The target is the toxin-antitoxin system YwqK family antitoxin from Bacteroidales.

Target sequence: MKRLTLLLLLVPFLSGAQNNVTEKNGLYLDSNGKPFTGTYQEYFENGQVKSQMEIVQGLLNGQVKVYFPSGELNEIRSYIKGEKSGRWETWNAQGVKVAEANFLNGKKNGKWYVWDEKGTLRYDMTYRMGEKSGTWIIYNDKGLETSRKEY

Starting minibinder sequence: MSEKQKYFEKKFEELMKYYDENGSIPEEIAEKYVKLFFKNAKELDDDFGADFLAFLLSPFLDKKLQ

In silico complex, binder last:
């Protein structure tokens, strides 16, 4: 009796209980069609958080976190006024970091790293305003340098 | 040019077309080709390999390769 009642009370949180926020062409709007400011979340069918977005005046501004259906962190993205900016990171479903990228004003800018599924660094790259730059180093699966190029 | 190099060059072109048409690459497909790339990395041109990986990982981080 009492346990069945308690179980029914545990069901209600499917939501979209966040804001009445819609996205159109990269602009996030509130229920009145005005530019939204705040945190916006999307969910998998199982109720787990799929993404969490920081938004200012309708534009991504701050971090976007993306999750696997299992709840493990998949990506962290950074934006300033809707443009890619700052550090971007990716993990696989086993929690291994597999990529790090850097952007400035929507362009590749700074260090870019690739790890393999075992967590070994394989690529150490640099971009400057969308162009290959600096010293690029390639490693083998033992983590030993095998190639190097200057840009 | 190795047979592996030709294969990956063709695959890169196909994946870029898919991305242009769909706005993303499915995670399982990108992971598959990253793994396959690393199994064959010694036979591939370094500049090509860097571009291939930057593309496959950029679409996961970003809708559009810059």
């Amino acid at each position: 009796m009492k346990r069945l009642t308690l179980l029914l009370l545990l069901v209600p949180f499917l939501s979209g209980a966040q804001n009445n926020v819609t996205e159109k062409n990269g602009l996030y709007l509130d229920s009145n069609g005005k530019p939204f400011t705040g945190t916006y979340q999307e969910y998998f069918e199982n109720g787990q958080v799929k993404s969490q977005m920081e938004i200012v005046q309708g534009l991504l501004n701050g971090q976007v976190k993306v999750y696997f259906p299992s709840g493990e962190l998949n990506e962290i993205r950074s934006y300033i006024k809707g443009e890619k900016s700052g550090r971007w990171e990716t993990w696989n479903a086993q929690g291994v970091k597999v990529a790090e990228a850097n952007f400035l004003n929507g362009k590749k800018n700074g260090k870019w790293y690739v790890w393999d599924e075992k967590g070994t660094l394989r690529y150490d790259m640099t971009y400057r305003m969308g162009e290959k730059s600096g010293t690029w180093i390639i490693y083998n699966d033992k983590g030993l340098e095998t190639s190097r190029k200057e840009y | 040019m190795s047979e592996k190099q030709k294969y990956f060059e063709k695959k890169f072109e196909e994946l870029m077309k898919y991305y242009d048409e769909n706005g993303s690459i499915p995670e399982e497909i990108a992971e598959k080709y990253v793994k396959l790339f690393f199994k064959n990395a010694k036979e591939l041109d370094d500049d090509f390999g860097a571009d291939f990986l930057a593309f496959l990982l950029s679409p996961f981080l970003d809708k559009k390769l810059q």

Every structure and binding effect described here was computed rather than measured.

## Round 1: Asp47

Where binder Asp47 was swapped to Met, predicted affinity slipped. In the starting design, which served as the first reference, this helix 3 aspartate formed a salt bridge with target Lys149 and a hydrogen bond with target Tyr151. The variant could not be placed reliably, but losing the carboxylate behind both bonds was a likely cause.

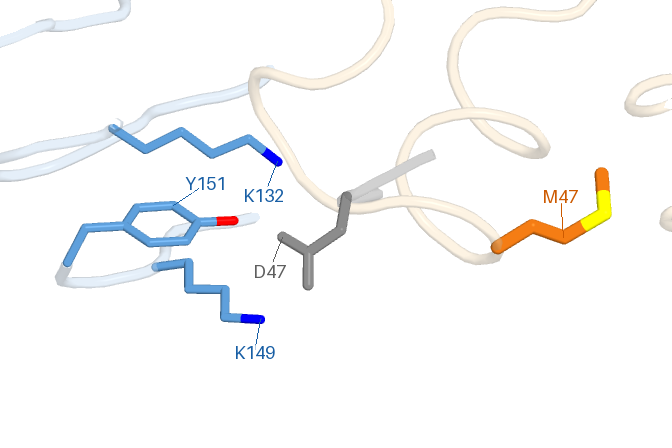
Asp47 to Met, overlaid on the reference pose near target Lys132, Lys149 and Tyr151, with the old side chain gray, the new one orange and target residues blue. Each close-up shows one of several predicted models, with close polar atoms joined by dashes; the discussion ignores those that don't recur across predictions.

## Round 2: Asp47

With Asp47 to Tyr, the binder's modelled association with the target seemed to deteriorate. No dependable pose emerged. Tyrosine can form hydrogen bonds, but its neutral hydroxyl was presumably a poor substitute for a negative charge beside target Lys149.

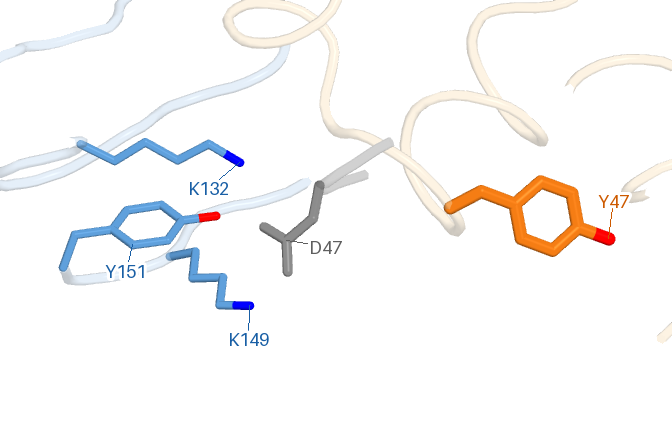
Asp47 to Tyr, overlaid on the reference pose near target Lys132, Lys149 and Tyr151.

## Round 3: Asp47

For Asp47 to Phe in the binder, the computed verdict was weaker binding. The pose was again uncertain. Three larger, uncharged residues had now fallen short, suggesting that the position needed aspartate's charge, its small size, or both.

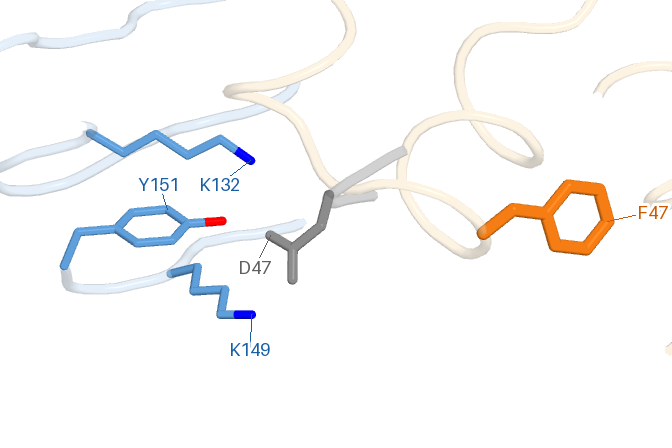
Asp47 to Phe, overlaid on the reference pose near target Lys132, Lys149 and Tyr151.

## Round 4: Asp62

Binder Asp62 to Glu was tried, and binding held about steady in the model. This loop aspartate had no consistent target partner, so lengthening it while keeping its charge plausibly mattered little, although the variant's placement was unresolved. The swap was not kept.

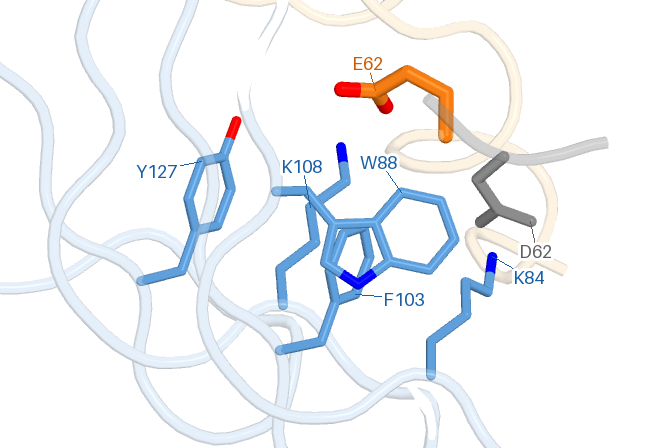
Asp62 to Glu, overlaid on the reference pose near target Lys84, Trp88 and Lys108.

## Round 5: Phe60

The Phe60 to Glu variant's affinity was estimated to be higher than that of the reference. The binder's loop phenylalanine had made no lasting contact, whereas glutamate brushed target Arg77 and Lys84. Opposite charges attract even without close packing, which may explain a gain from such light contact. This variant became the reference.

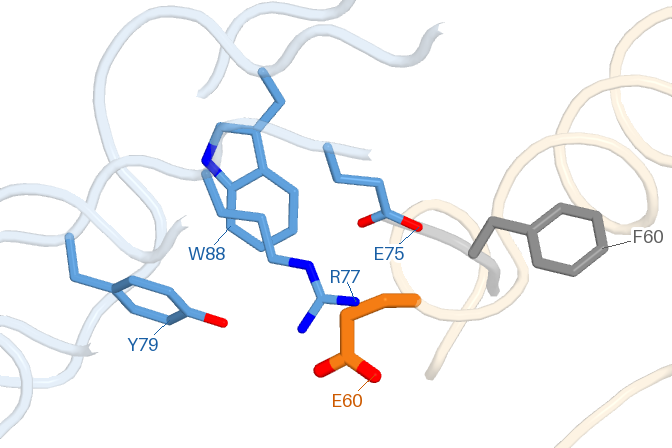
Phe60 to Glu, with target Glu75, Arg77, Tyr79 and Trp88.

## Round 6: Ala50 and Lys63

Where Ala50 to Leu and Lys63 to Phe were made together, the binder's predicted affinity fell sharply. Ala50, in helix 3, had rested against target Tyr123 and Trp136, while Lys63 lay in a loop without a regular partner. Leucine may have crowded the aromatic rings, but the variant had no reliable pose and the two effects could not be separated.

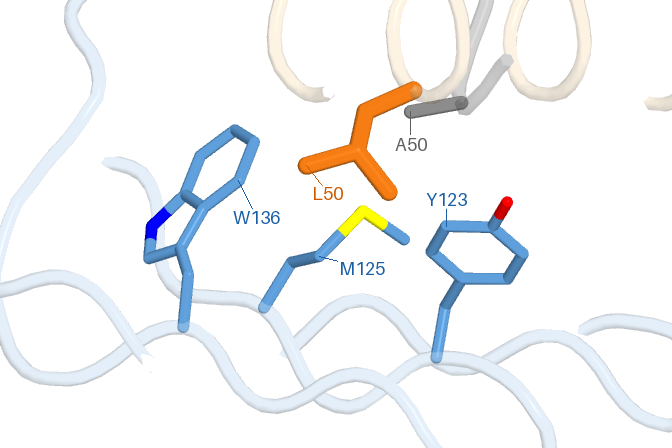
Ala50 to Leu, with target Tyr123, Met125 and Trp136.

## Round 7: Phe37

With Phe37 to Val, the binder's computed association with the target seemed to improve. The helix 2 phenylalanine had packed against target Tyr123; valine only grazed it, and the binder shifted. Binder Asp46 exchanged its hydrogen bond to target Ser147 for one to Tyr151, binder Asp47 lost its own bond to that tyrosine, and the backbone of binder Leu61 gained one to target Lys84.

Removing a bulky ring may therefore have let the whole binder settle more favorably. The variant, carrying Val37 and Glu60, became the reference.

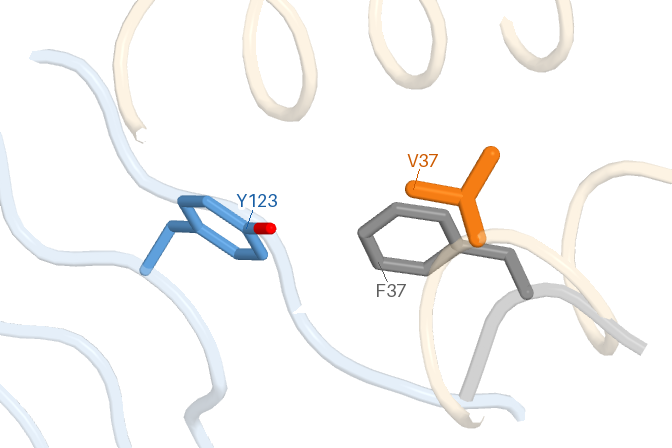
Phe37 to Val, with target Tyr123.

## Round 8: Leu65

For Leu65 to Lys in the binder, the predicted verdict was little change in binding. The loop leucine had lain against target Glu83 and Lys84, whereas lysine only skimmed target Gly82. Packing at this end of the binder apparently contributed little, and the reference was retained.

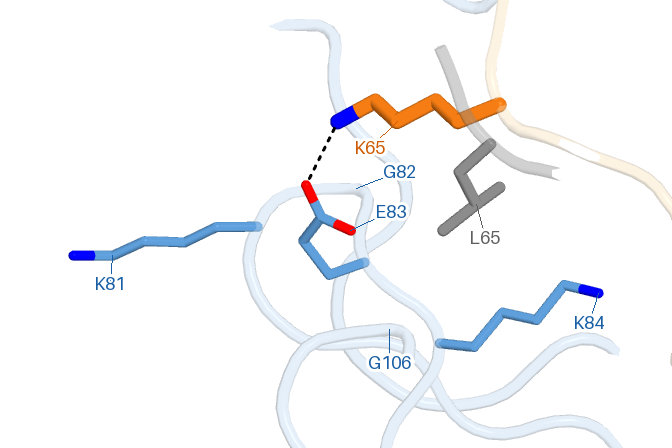
Leu65 to Lys, with target Gly82, Glu83 and Lys84.

## Round 9: Phe38

Binder Phe38 to Pro was tried, and modelled binding dropped steeply. From helix 2, the phenylalanine had packed against target Val114, Asp116, Arg122 and Tyr123. The variant could not be positioned with confidence. Proline lacks both a broad aromatic face and the backbone NH that a helix uses, so it probably cost packing and may have distorted the helix.

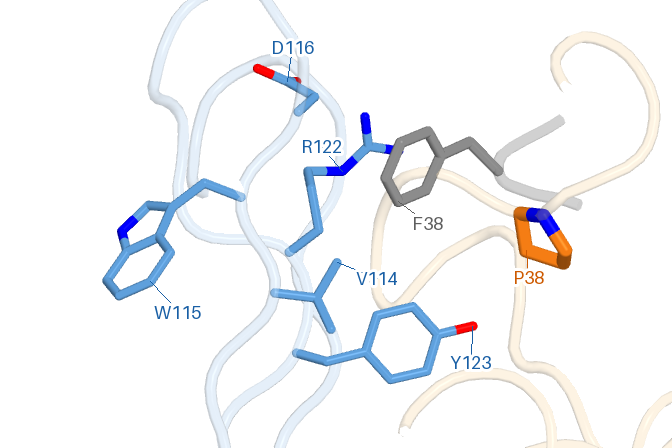
Phe38 to Pro, overlaid on the reference pose near target Val114, Asp116, Arg122 and Tyr123.

## Round 10: Ala41 and Asp51

The variant combining Ala41 to Gly with Asp51 to Ser had a lower estimated affinity than the reference. Binder Ala41, in helix 2, had lightly touched target Tyr123, and binder Asp51, in helix 3, had formed a salt bridge with target Lys108. Neither replacement held a contact. The lost charge pair, glycine's tendency to loosen helices, or both could have been responsible.

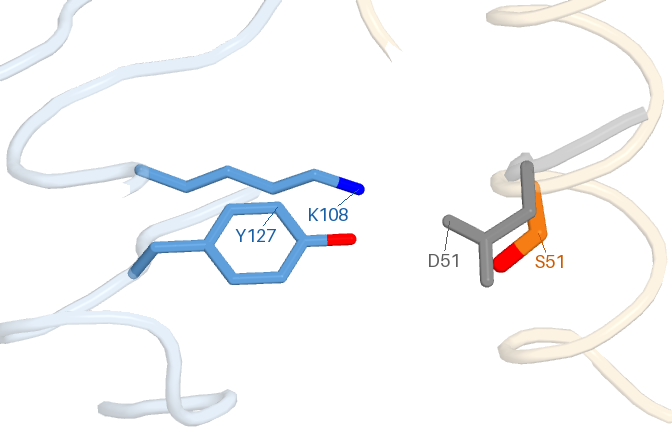
Asp51 to Ser, with target Lys108 and Tyr127.

## Round 11: Ser58

Where binder Ser58 was swapped to His, predicted affinity fell a long way. The loop serine had hydrogen-bonded to target Glu75; histidine instead packed against target Trp88 and bonded to Thr90. Binder Glu60 lost its packing against target Arg77, and binder Asp46 switched from target Tyr151 back to Ser147. Accommodating the ring apparently cost more than its new contacts returned.

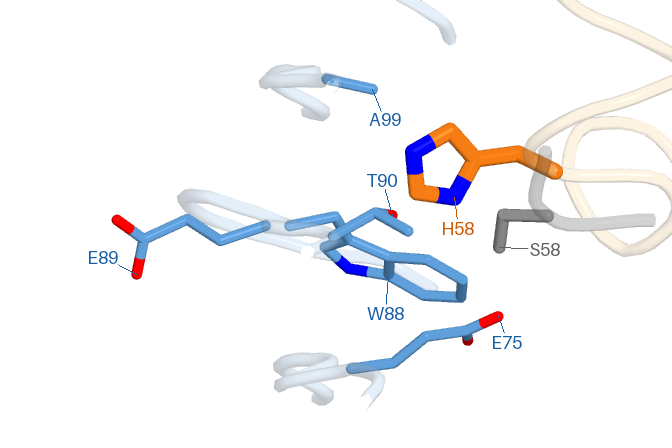
Ser58 to His, with target Glu75, Trp88 and Thr90.

## Round 12: Asp46 and Gly49

With Asp46 to Glu and Gly49 to Tyr, both in helix 3, the binder's modelled association seemed to deteriorate severely. Asp46 had hydrogen-bonded to target Tyr151, and Gly49 had just reached target Tyr123. No trustworthy pose was found. The longer acid may have misplaced its carboxylate, or the new ring may have lacked room.

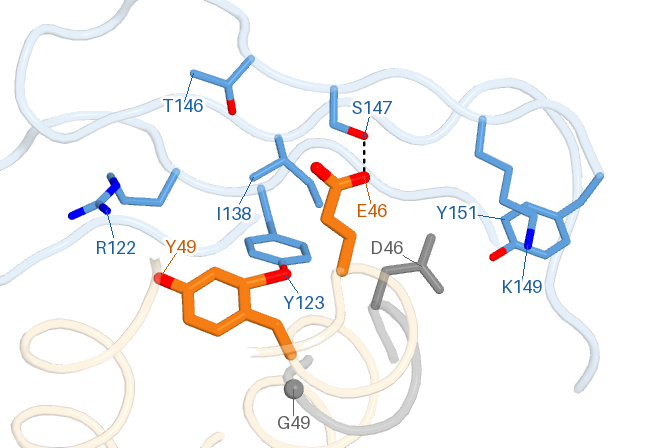
Asp46 to Glu and Gly49 to Tyr, with target Tyr123, Ile138 and Tyr151.

## Round 13: Asp47

For Asp47 to Met, now in the binder carrying Val37 and Glu60, the computed verdict was much weaker binding. In this reference, the aspartate packed against target Lys132 and Trp136 and formed a salt bridge with that lysine. As in round 1, the variant's pose was uncertain. The partner lysine had changed, but the preference for an acid appeared to persist.

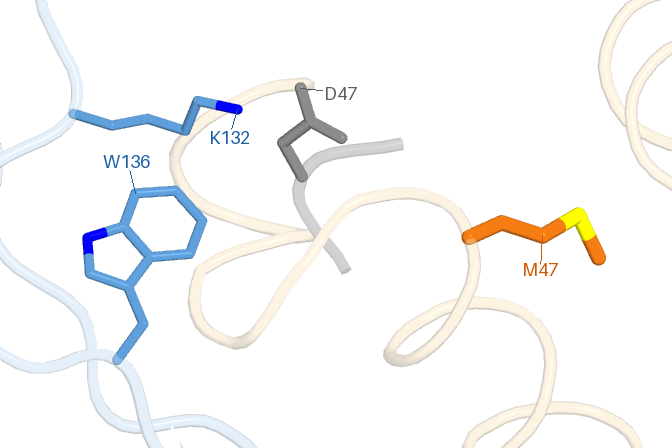
Asp47 to Met, overlaid on the reference pose near target Lys132 and Trp136.

## Round 14: Asp46 and Ala50

Asp46 to Lys and Ala50 to Leu were tried together in the binder, and predicted binding dropped heavily. Asp46 had bonded to target Tyr151, and Ala50 had sat against target Tyr123 and Met125. With no reliable pose, the cause remained open: lysine brought positive charge toward a lysine-bearing surface, and leucine again added bulk where space was probably limited.

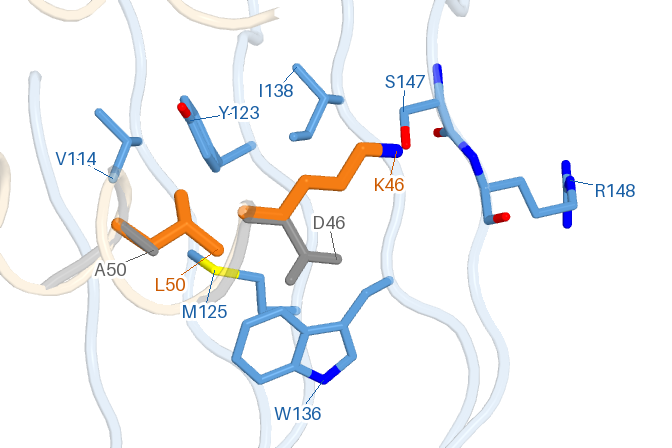
Asp46 to Lys and Ala50 to Leu, overlaid on the reference pose near target Tyr123, Met125, Trp136 and Ser147.

## Round 15: Ala50 and Lys63

The affinity of the variant with Ala50 to Val and Lys63 to Asp was estimated to be below that of the reference. Valine kept alanine's contacts with target Tyr123 and Met125 and added Trp136. However, binder residues 61 and 63 lost their backbone hydrogen bonds to target Lys84. Binder Asp46 also moved its bond to target Ser147, leaving target Tyr151 to binder Asp47. The loosened loop may have outweighed the extra packing, though either swap could have caused it.

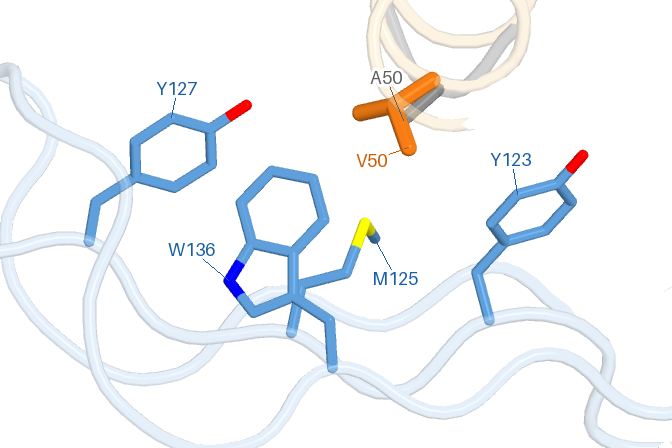
Ala50 to Val, with target Tyr123, Met125, Tyr127 and Trp136.

## Round 16: Asp47 and Gly49

Where Asp47 to His and Gly49 to Val were made, the binder's predicted affinity declined. Histidine kept the packing against target Lys132 and Trp136, reached Lys149 and hydrogen-bonded to Tyr151, but the salt bridge was gone. Valine pressed against target Tyr123, which glycine had only brushed.

Elsewhere, binder Leu57 and Leu61 gained contacts with target Ala99 and Ala101, respectively, while binder Phe38 lost target Val114 and binder Asp46 lost its bond to target Tyr151. The new packing apparently did not repay these losses, although neither swap was tested alone.

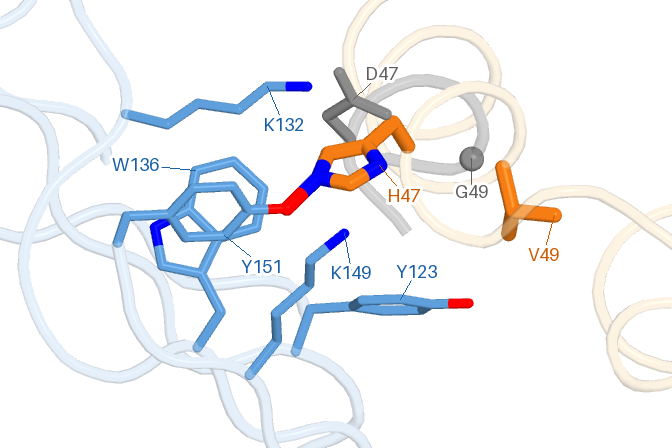
Asp47 to His and Gly49 to Val, with target Tyr123, Lys132, Trp136, Lys149 and Tyr151.

## Round 17: Ala50

With Ala50 to Tyr, the binder's computed association seemed to deteriorate greatly. Tyrosine retained the contacts with target Tyr123 and Met125 and extended to Trp112 and Val114, so contacts alone did not explain the loss. This single swap did support the inference from the paired leucine and valine swaps that the site had little room to spare.

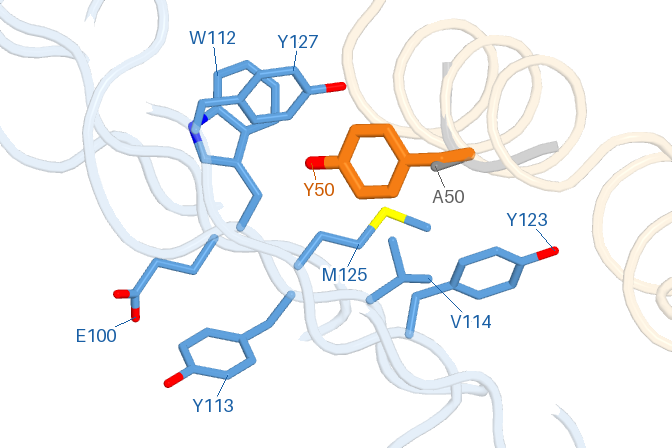
Ala50 to Tyr, with target Trp112, Val114, Tyr123 and Met125.

## Round 18: Ser58 and Asp62

For Ser58 to Gln and Asp62 to Met in the binder's loop, the predicted verdict was much stronger binding. Serine had hydrogen-bonded to target Glu75; glutamine packed against that residue and bonded to target Thr90 and the backbone of Glu89. Methionine only grazed target Lys84 and Lys108, giving up the salt bridge to Lys108 that binder Asp62 made in this reference.

Glutamine's flexible amide may have fitted the target strand better than histidine's rigid ring had, but the gain could be assigned only to the pair. Both swaps were kept.

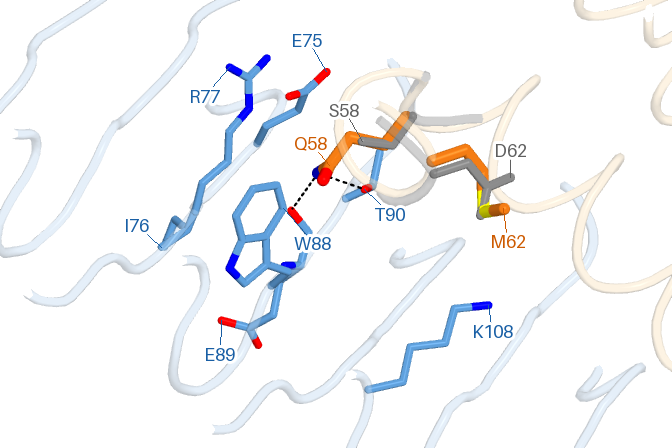
Ser58 to Gln and Asp62 to Met, with target Glu75, Glu89, Thr90 and Lys108.

## The final design

The round 18 variant ranked highest overall, with predicted binding far stronger than that of the start. It carried Phe37 to Val, Ser58 to Gln, Phe60 to Glu and Asp62 to Met, and its interface was modelled with confidence.

Final sequence: MSEKQKYFEKKFEELMKYYDENGSIPEEIAEKYVKLVFKNAKELDDDFGADFLAFLLQPELMKKLQ

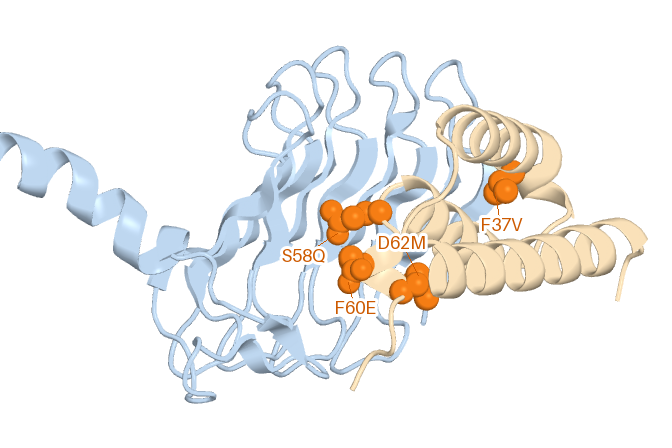
The final complex, with the target pale blue, the binder pale orange and side chains that differ from the start as orange spheres.

## What the target wants from a binder

The predictions favored a closely fitted hydrophobic center against the target's strands. Binder Phe38 supplied an aromatic ring beside target Val114 and Tyr123, and binder Ala50 a small side chain against target Tyr123 and Met125. Binder Leu53 and Leu57 added packing but were never varied. At binder position 37, valine was preferred to phenylalanine.

Beside this center, the predictions favored short acids on helix 3. In the final design, binder Asp46 and Asp47 paired with target Lys132, and binder Asp51 with target Lys108. The evidence was clearest for Asp47, the only one of these changed alone.

In the binder's loop, they favored Glu60 near target Arg77 and, in combination with Met62, the Gln58 amide bonded to target Glu89 and Thr90. Binder Leu61 packed against target Trp88 and Phe103, while the backbone of binder residues 60, 61 and 63 held target Lys84.

The predictions argued against removing the binder's acid at 47, enlarging position 50, or placing proline at 38 or histidine at 58. Larger residues at 49 also fared poorly, though only in paired swaps. Added contacts were an unreliable guide, since several variants gained packing and still lost predicted affinity.